Substitutions in a nanobody directed at an RNA methyltransferase domain

The target is an RNA methyltransferase substrate-binding domain-containing protein from Gammaproteobacteria.

Target sequence: ETRVYGENACQALFQSRPEAIVRAWFIQSVTPRFKEALRWMAGNRKAYHVVDEAELTKASGTEHHGGVCFLIKKRNGTTVQQ

Starting nanobody, numbered sequentially rather than by an antibody scheme: QVQLVETGGGLVQAGGSLRLSCAASGSTFSIVRMGWFRQAPGKEREFVATIAPLVDTTYYADSVKGRFTISRDNGKNMVYLQMHSLKPEDTAIYYCAAAGSSLARRPGDFDYWGQGTQVTVSS

Nothing here is measured: every structure and every effect on binding is a computed prediction.

In trial 1, the binder is modified through Ser27Thr and Leu103Phe, and its predicted affinity holds steady. The starting design has no reliable placement on the target, so there are no earlier contacts to compare. In the variant, Thr27 in CDR1 only grazes target Gln28, and Phe103 in CDR3 finds no lasting partner. The starting design remains the current lead.

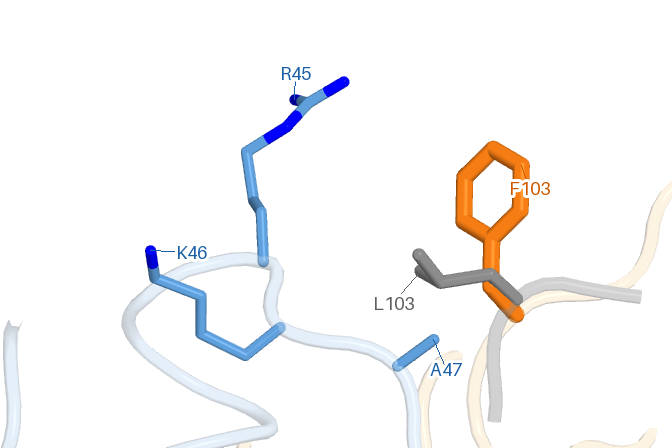
Leu103Phe is shown with target Arg45, Lys46 and Ala47, with the old side chain in gray, the new one in orange and target residues in blue. The close-ups each come from a single predicted structure, whose polar contacts are dashed; a bond that most other predictions lack is treated as absent in the text.

The trial 2 sequence, containing Thr28Ser and Gly100Asp, is predicted to bind about as tightly as the current lead. Ser28 in CDR1 makes no consistent contact, and Asp100 in CDR3 merely brushes target His49. Neither substitution is kept.

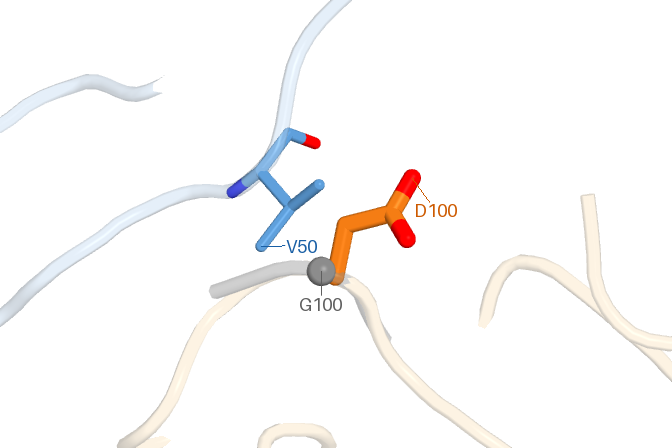
Gly100Asp is shown with target Val50.

In trial 3, the affinity of the Ile31Leu and Tyr59Ala variant is expected to sink below that of the current lead. One substitution reshapes a hydrophobic side chain in CDR1, and the other removes an aromatic ring from CDR2. With no dependable complex before or after, contacts cannot explain the loss. Both are dropped.

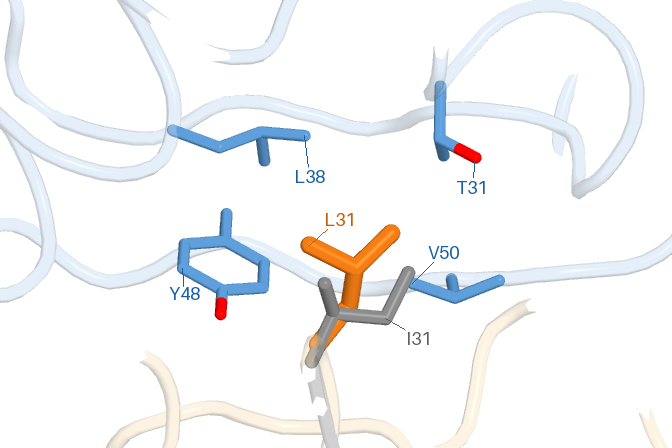
Ile31Leu is shown with target Thr31, Leu38, Tyr48 and Val50.

Trial 4 examines Tyr59Gly. Predicted binding is essentially unaffected, and the binder's placement stays uncertain. Removing this whole CDR2 side chain costs little, which suggests that loss of the ring alone does not account for trial 3. The current lead keeps Tyr59.

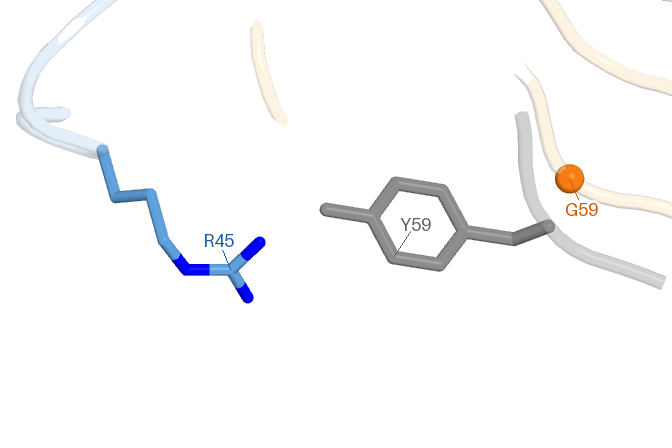
Tyr59Gly is shown with target Arg45.

With Leu103Trp in place in trial 5, computed binding is weaker than for the current lead. Tryptophan puts a much larger, rigid ring system into CDR3, but neither design settles on the target clearly enough to reveal the cause. Leu103 stays.

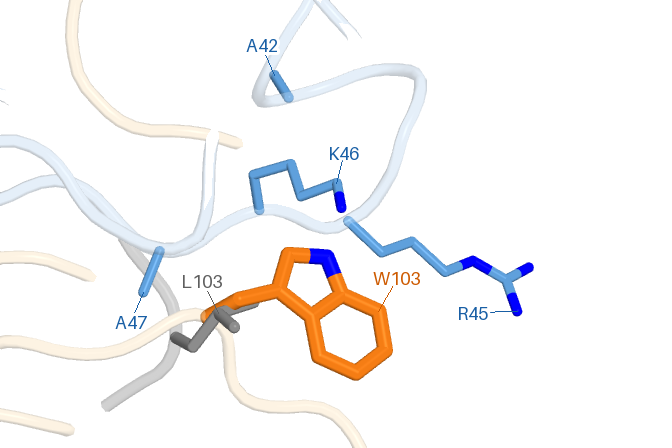
Leu103Trp is shown with target Ala42, Arg45, Lys46 and Ala47.

Trial 6 modifies the binder through Leu54Phe and Tyr59Phe, and its predicted affinity stays level. CDR2 gains a ring at one position and loses a hydroxyl at the other, yet still no definite binding arrangement emerges. The pair is set aside.

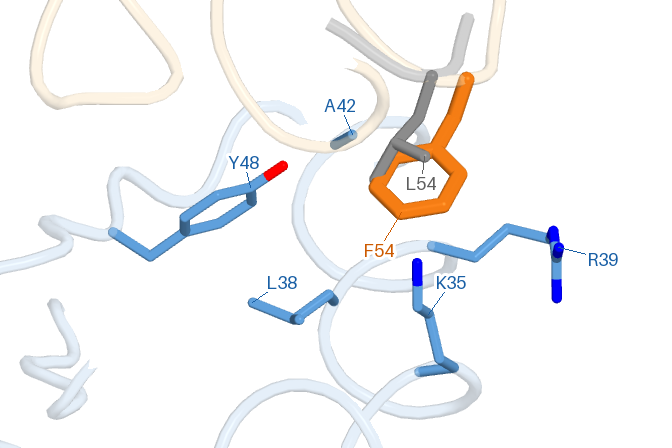
Leu54Phe is shown with target Lys35, Leu38, Arg39, Ala42 and Tyr48.

The trial 7 sequence, containing Ser101Asp and Gly108Glu, is predicted to bind the target more tightly. The binder now takes up a defined position, with Asp101 in CDR3 resting against His49 on a target strand. Glu108, also in CDR3, has no stable contact. Added negative charge may suit a site with several arginines and lysines. Asp101 is the more directly involved, but the trial does not separate the two substitutions. Both are carried forward into the current lead.

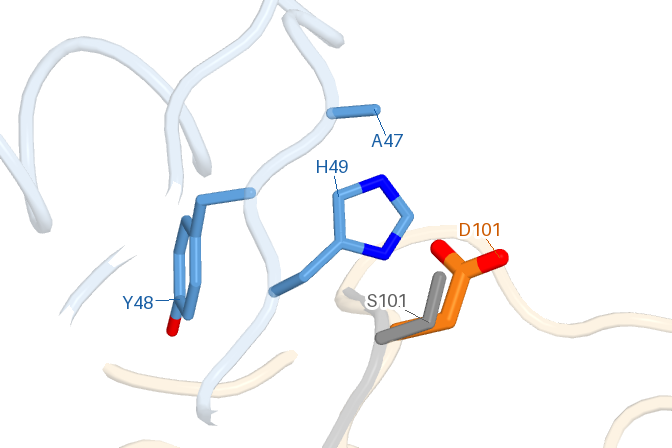
Ser101Asp is shown with target Ala47, Tyr48 and His49.

In trial 8, the affinity of the Val55Tyr and Asp101His variant is predicted to fall below that of the current lead. Beforehand, Val55 in CDR2 sits against target Ala42 and Gly43, and Asp101 against target His49. Afterward, the binder has no clear placement. Tyrosine may be too bulky for the valine's place, or the negative charge may be missed. Neither is adopted.

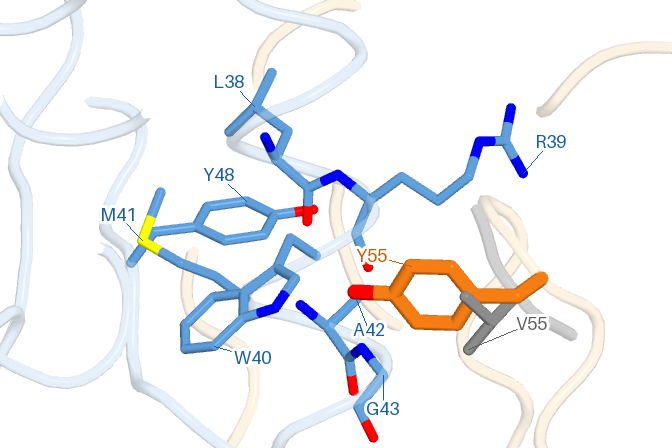
Val55Tyr is shown with target Leu38, Arg39, Ala42, Gly43 and Tyr48, with the variant laid onto the earlier design's pose.

Trial 9 examines Leu54Gly with Asp101Leu. Modelled binding is greatly diminished. In the current lead, Leu54 in CDR2 lies against the target's helical Leu38 and Arg39 and makes a backbone hydrogen bond to that arginine. Glycine removes the packing side chain and loosens the loop, while leucine at 101 removes the charge beside target His49. Either could explain why the complex is no longer well defined, and both are discarded.

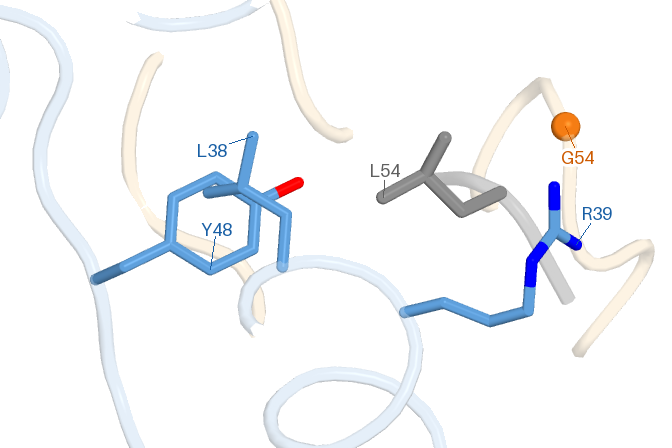
Leu54Gly is shown with target Leu38, Arg39 and Tyr48, with the variant laid onto the earlier design's pose.

With Phe29Tyr in place in trial 10, predicted binding is far stronger than for the current lead. Phe29 in CDR1 has no persistent contact, whereas Tyr29 lies against target Gln28, Val50 and Val51, and the binder shifts on the target. Binder Val32 gains packing with target Tyr48 and Val50, and binder Leu54 gains a backbone hydrogen bond to target Lys35. In exchange, target Gln28 loses its hydrogen bond with binder Ser27 and its packing with binder Thr28, and binder Ile31 leaves target Thr31.

The only chemical addition is a hydroxyl, which may make the ring better suited to a partly polar surface. The benefit plausibly comes from the whole rearrangement. This variant becomes the current lead.

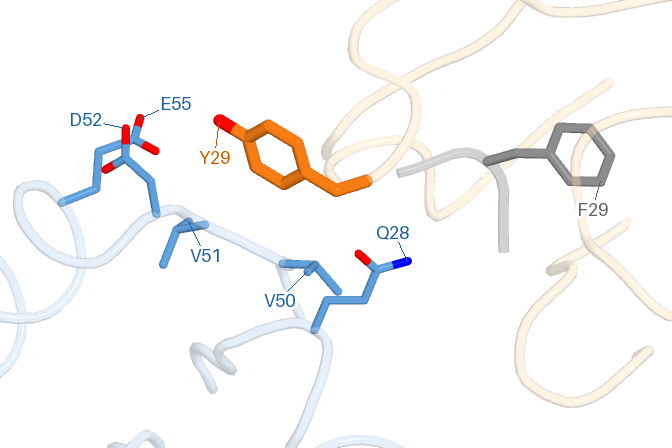
Phe29Tyr is shown with target Gln28, Val50, Val51, Asp52 and Glu55, with the old binder laid onto the new pose.

In trial 11, the binder is modified through Ser102Pro and Leu103Gly, and its predicted affinity falls sharply. Ser102 in CDR3 nestles against target Tyr48 and hydrogen-bonds to that residue's backbone through both its own backbone and its hydroxyl. Leu103 lies along target Arg45, Lys46 and Ala47. Proline has neither a backbone NH nor a hydroxyl, and glycine has no side chain to pack, so either may be why the variant lacks a reliable placement. Both are rejected.

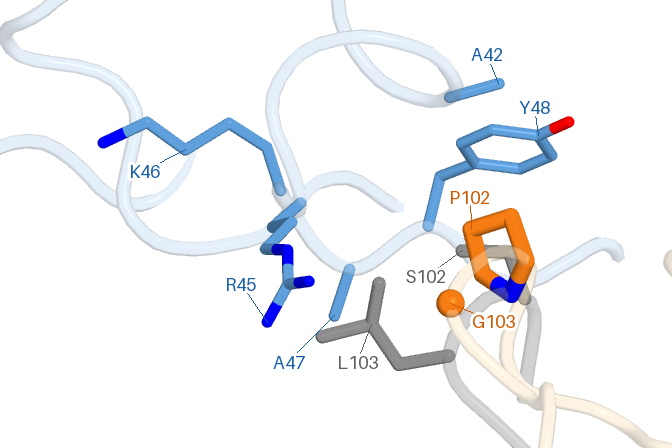
Ser102Pro and Leu103Gly are shown with target Ala42, Arg45, Lys46, Ala47 and Tyr48.

The trial 12 sequence, containing Ser102Arg, is predicted to bind far more loosely. Arg102 keeps the backbone pairing and packing with target Tyr48, reaches target Ala42 and Ala47, and hydrogen-bonds to the Ala42 backbone. Binder Leu54 also gains contact with target Leu38. What disappears is the serine hydroxyl's bond to the Tyr48 backbone. A small, well-placed polar group seems to be worth more here than the extra contacts of a long, positive side chain near a basic patch. Ser102 stays.

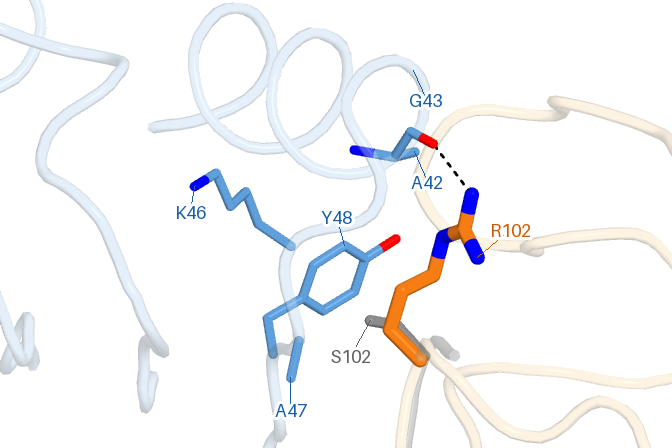
Ser102Arg is shown with target Ala42, Gly43, Lys46, Ala47 and Tyr48.

In trial 13, the affinity of the Tyr29Asn and Val55Tyr variant is expected to sink far below that of the current lead. Asparagine lacks the ring that meets target Gln28, Val50 and Val51, and tyrosine may crowd the spot where Val55 now touches target Leu38 and Arg39. No dependable complex remains to tell these effects apart, and neither substitution is kept.

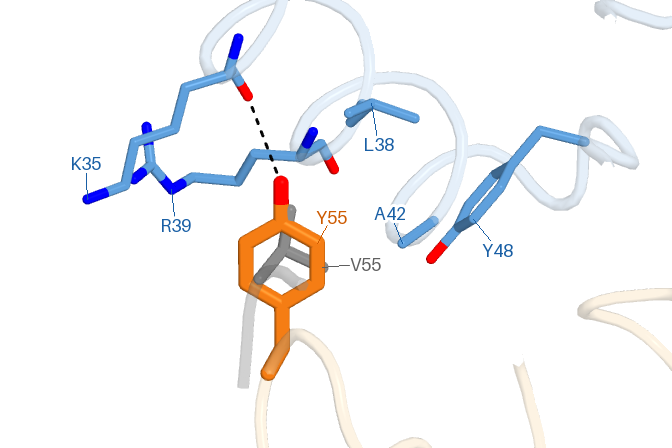
Val55Tyr is shown with target Lys35, Leu38, Arg39, Ala42 and Tyr48.

Trial 14 examines Tyr29Ile with Ser102Pro. Computed binding is severely reduced, and the binder's position becomes uncertain. Isoleucine is hydrophobic but cannot reproduce tyrosine's flat ring or polar tip, while proline again removes hydrogen-bond donors facing target Tyr48. Either or both may be responsible. The current lead is unchanged.

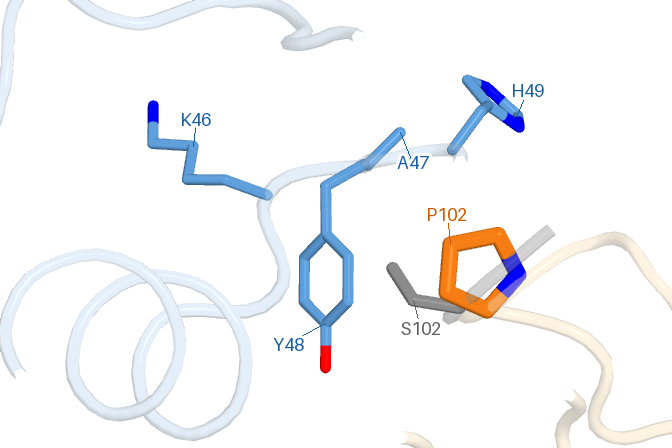
Ser102Pro is shown with target Lys46, Ala47, Tyr48 and His49.

With Ser30Asp and Asp101Leu in place in trial 15, predicted binding is much weaker than for the current lead. Position 30 in CDR1 only skims target Val50, whether serine or aspartate. Asp101, however, forms a salt bridge with target Arg23 and leans on target His49, whereas Leu101 just grazes target Ala47 and His49. Neighboring Ser102 also loses its backbone pairing with target Tyr48. The missing carboxylate is therefore the likelier cause, although it is not tested alone. Both substitutions are dropped.

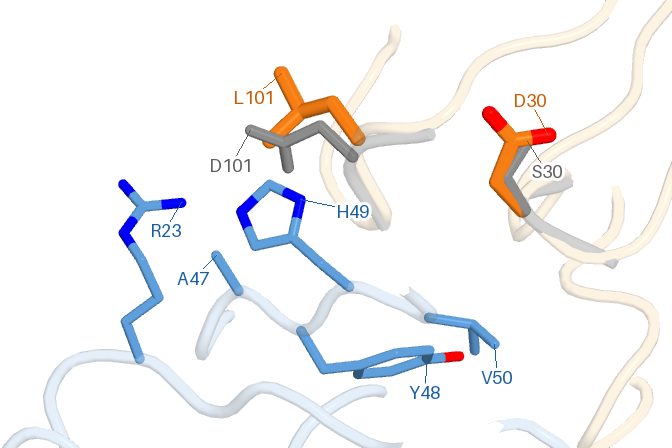
Asp101Leu and Ser30Asp are shown with target Arg23, Ala47, Tyr48, His49 and Val50.

Trial 16 modifies the binder through Ser30Gly and Ala52Leu, and its predicted affinity rises. Gly30, like the serine, hardly reaches target Val50. In CDR2, Ala52 has only a glancing contact with target Tyr48, while the longer Leu52 settles against Ala42 on the target helix. This hydrophobic packing is a plausible source of the gain, though glycine's backbone freedom could also contribute. Both substitutions are kept.

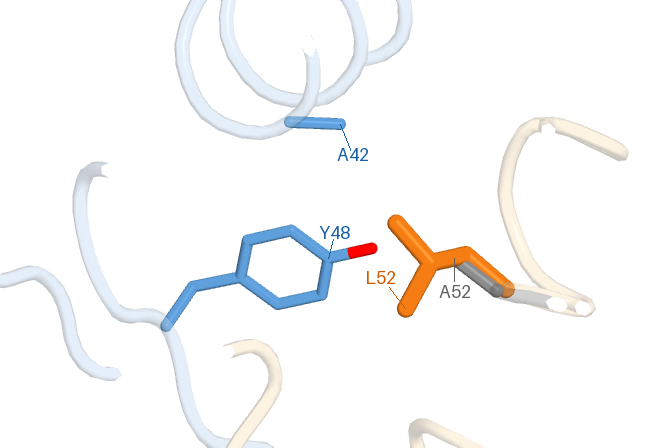
Ala52Leu is shown with target Ala42 and Tyr48.

The trial 16 variant is the best design overall. It carries Phe29Tyr, Ser30Gly, Ala52Leu, Ser101Asp and Gly108Glu, has a confidently modelled interface, and is predicted to bind far better than the starting nanobody.

Final sequence: QVQLVETGGGLVQAGGSLRLSCAASGSTYGIVRMGWFRQAPGKEREFVATILPLVDTTYYADSVKGRFTISRDNGKNMVYLQMHSLKPEDTAIYYCAAAGDSLARRPEDFDYWGQGTQVTVSS

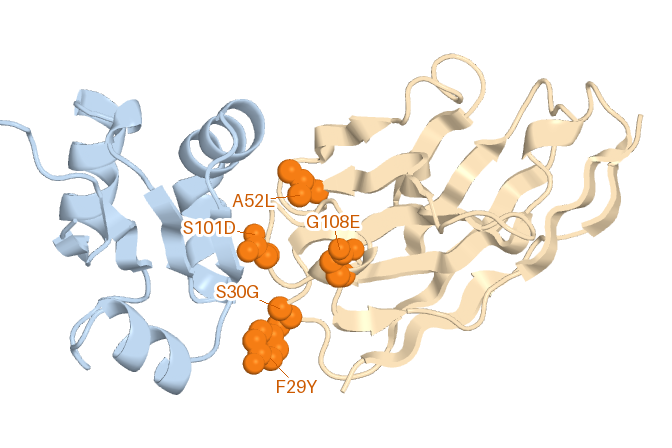
The whole final complex is shown with the target in pale blue, the binder in pale orange and the side chains that differ from the start as orange spheres.

The predictions favor a binder whose CDR3 follows the target strand around Tyr48 and His49. Binder Gly100 makes a backbone hydrogen bond to target His49, and an acidic residue at 101 pairs with target Arg23. A small serine at 102 bonds to the target Tyr48 backbone, and leucine at 103 covers target Arg45 through Ala47.

In CDR1, they favor tyrosine at 29, which ends up against target Val51 and Asp52, supported by binder Val32 against target Tyr48 and Val50. In CDR2, they favor aliphatic side chains along the target's helical surface: Leu52 on target Ala42, Val55 on target Leu38 and Arg39, and Leu54 on target Thr31, with a backbone hydrogen bond to target Lys35.

The clearest things to avoid, each predicted to weaken binding on its own, are arginine at 102 and, in the starting design, tryptophan at 103. Paired substitutions also argue, less directly, against proline at 102, histidine or leucine at 101, a nonaromatic residue at 29, tyrosine at 55, and glycine at 54 or 103.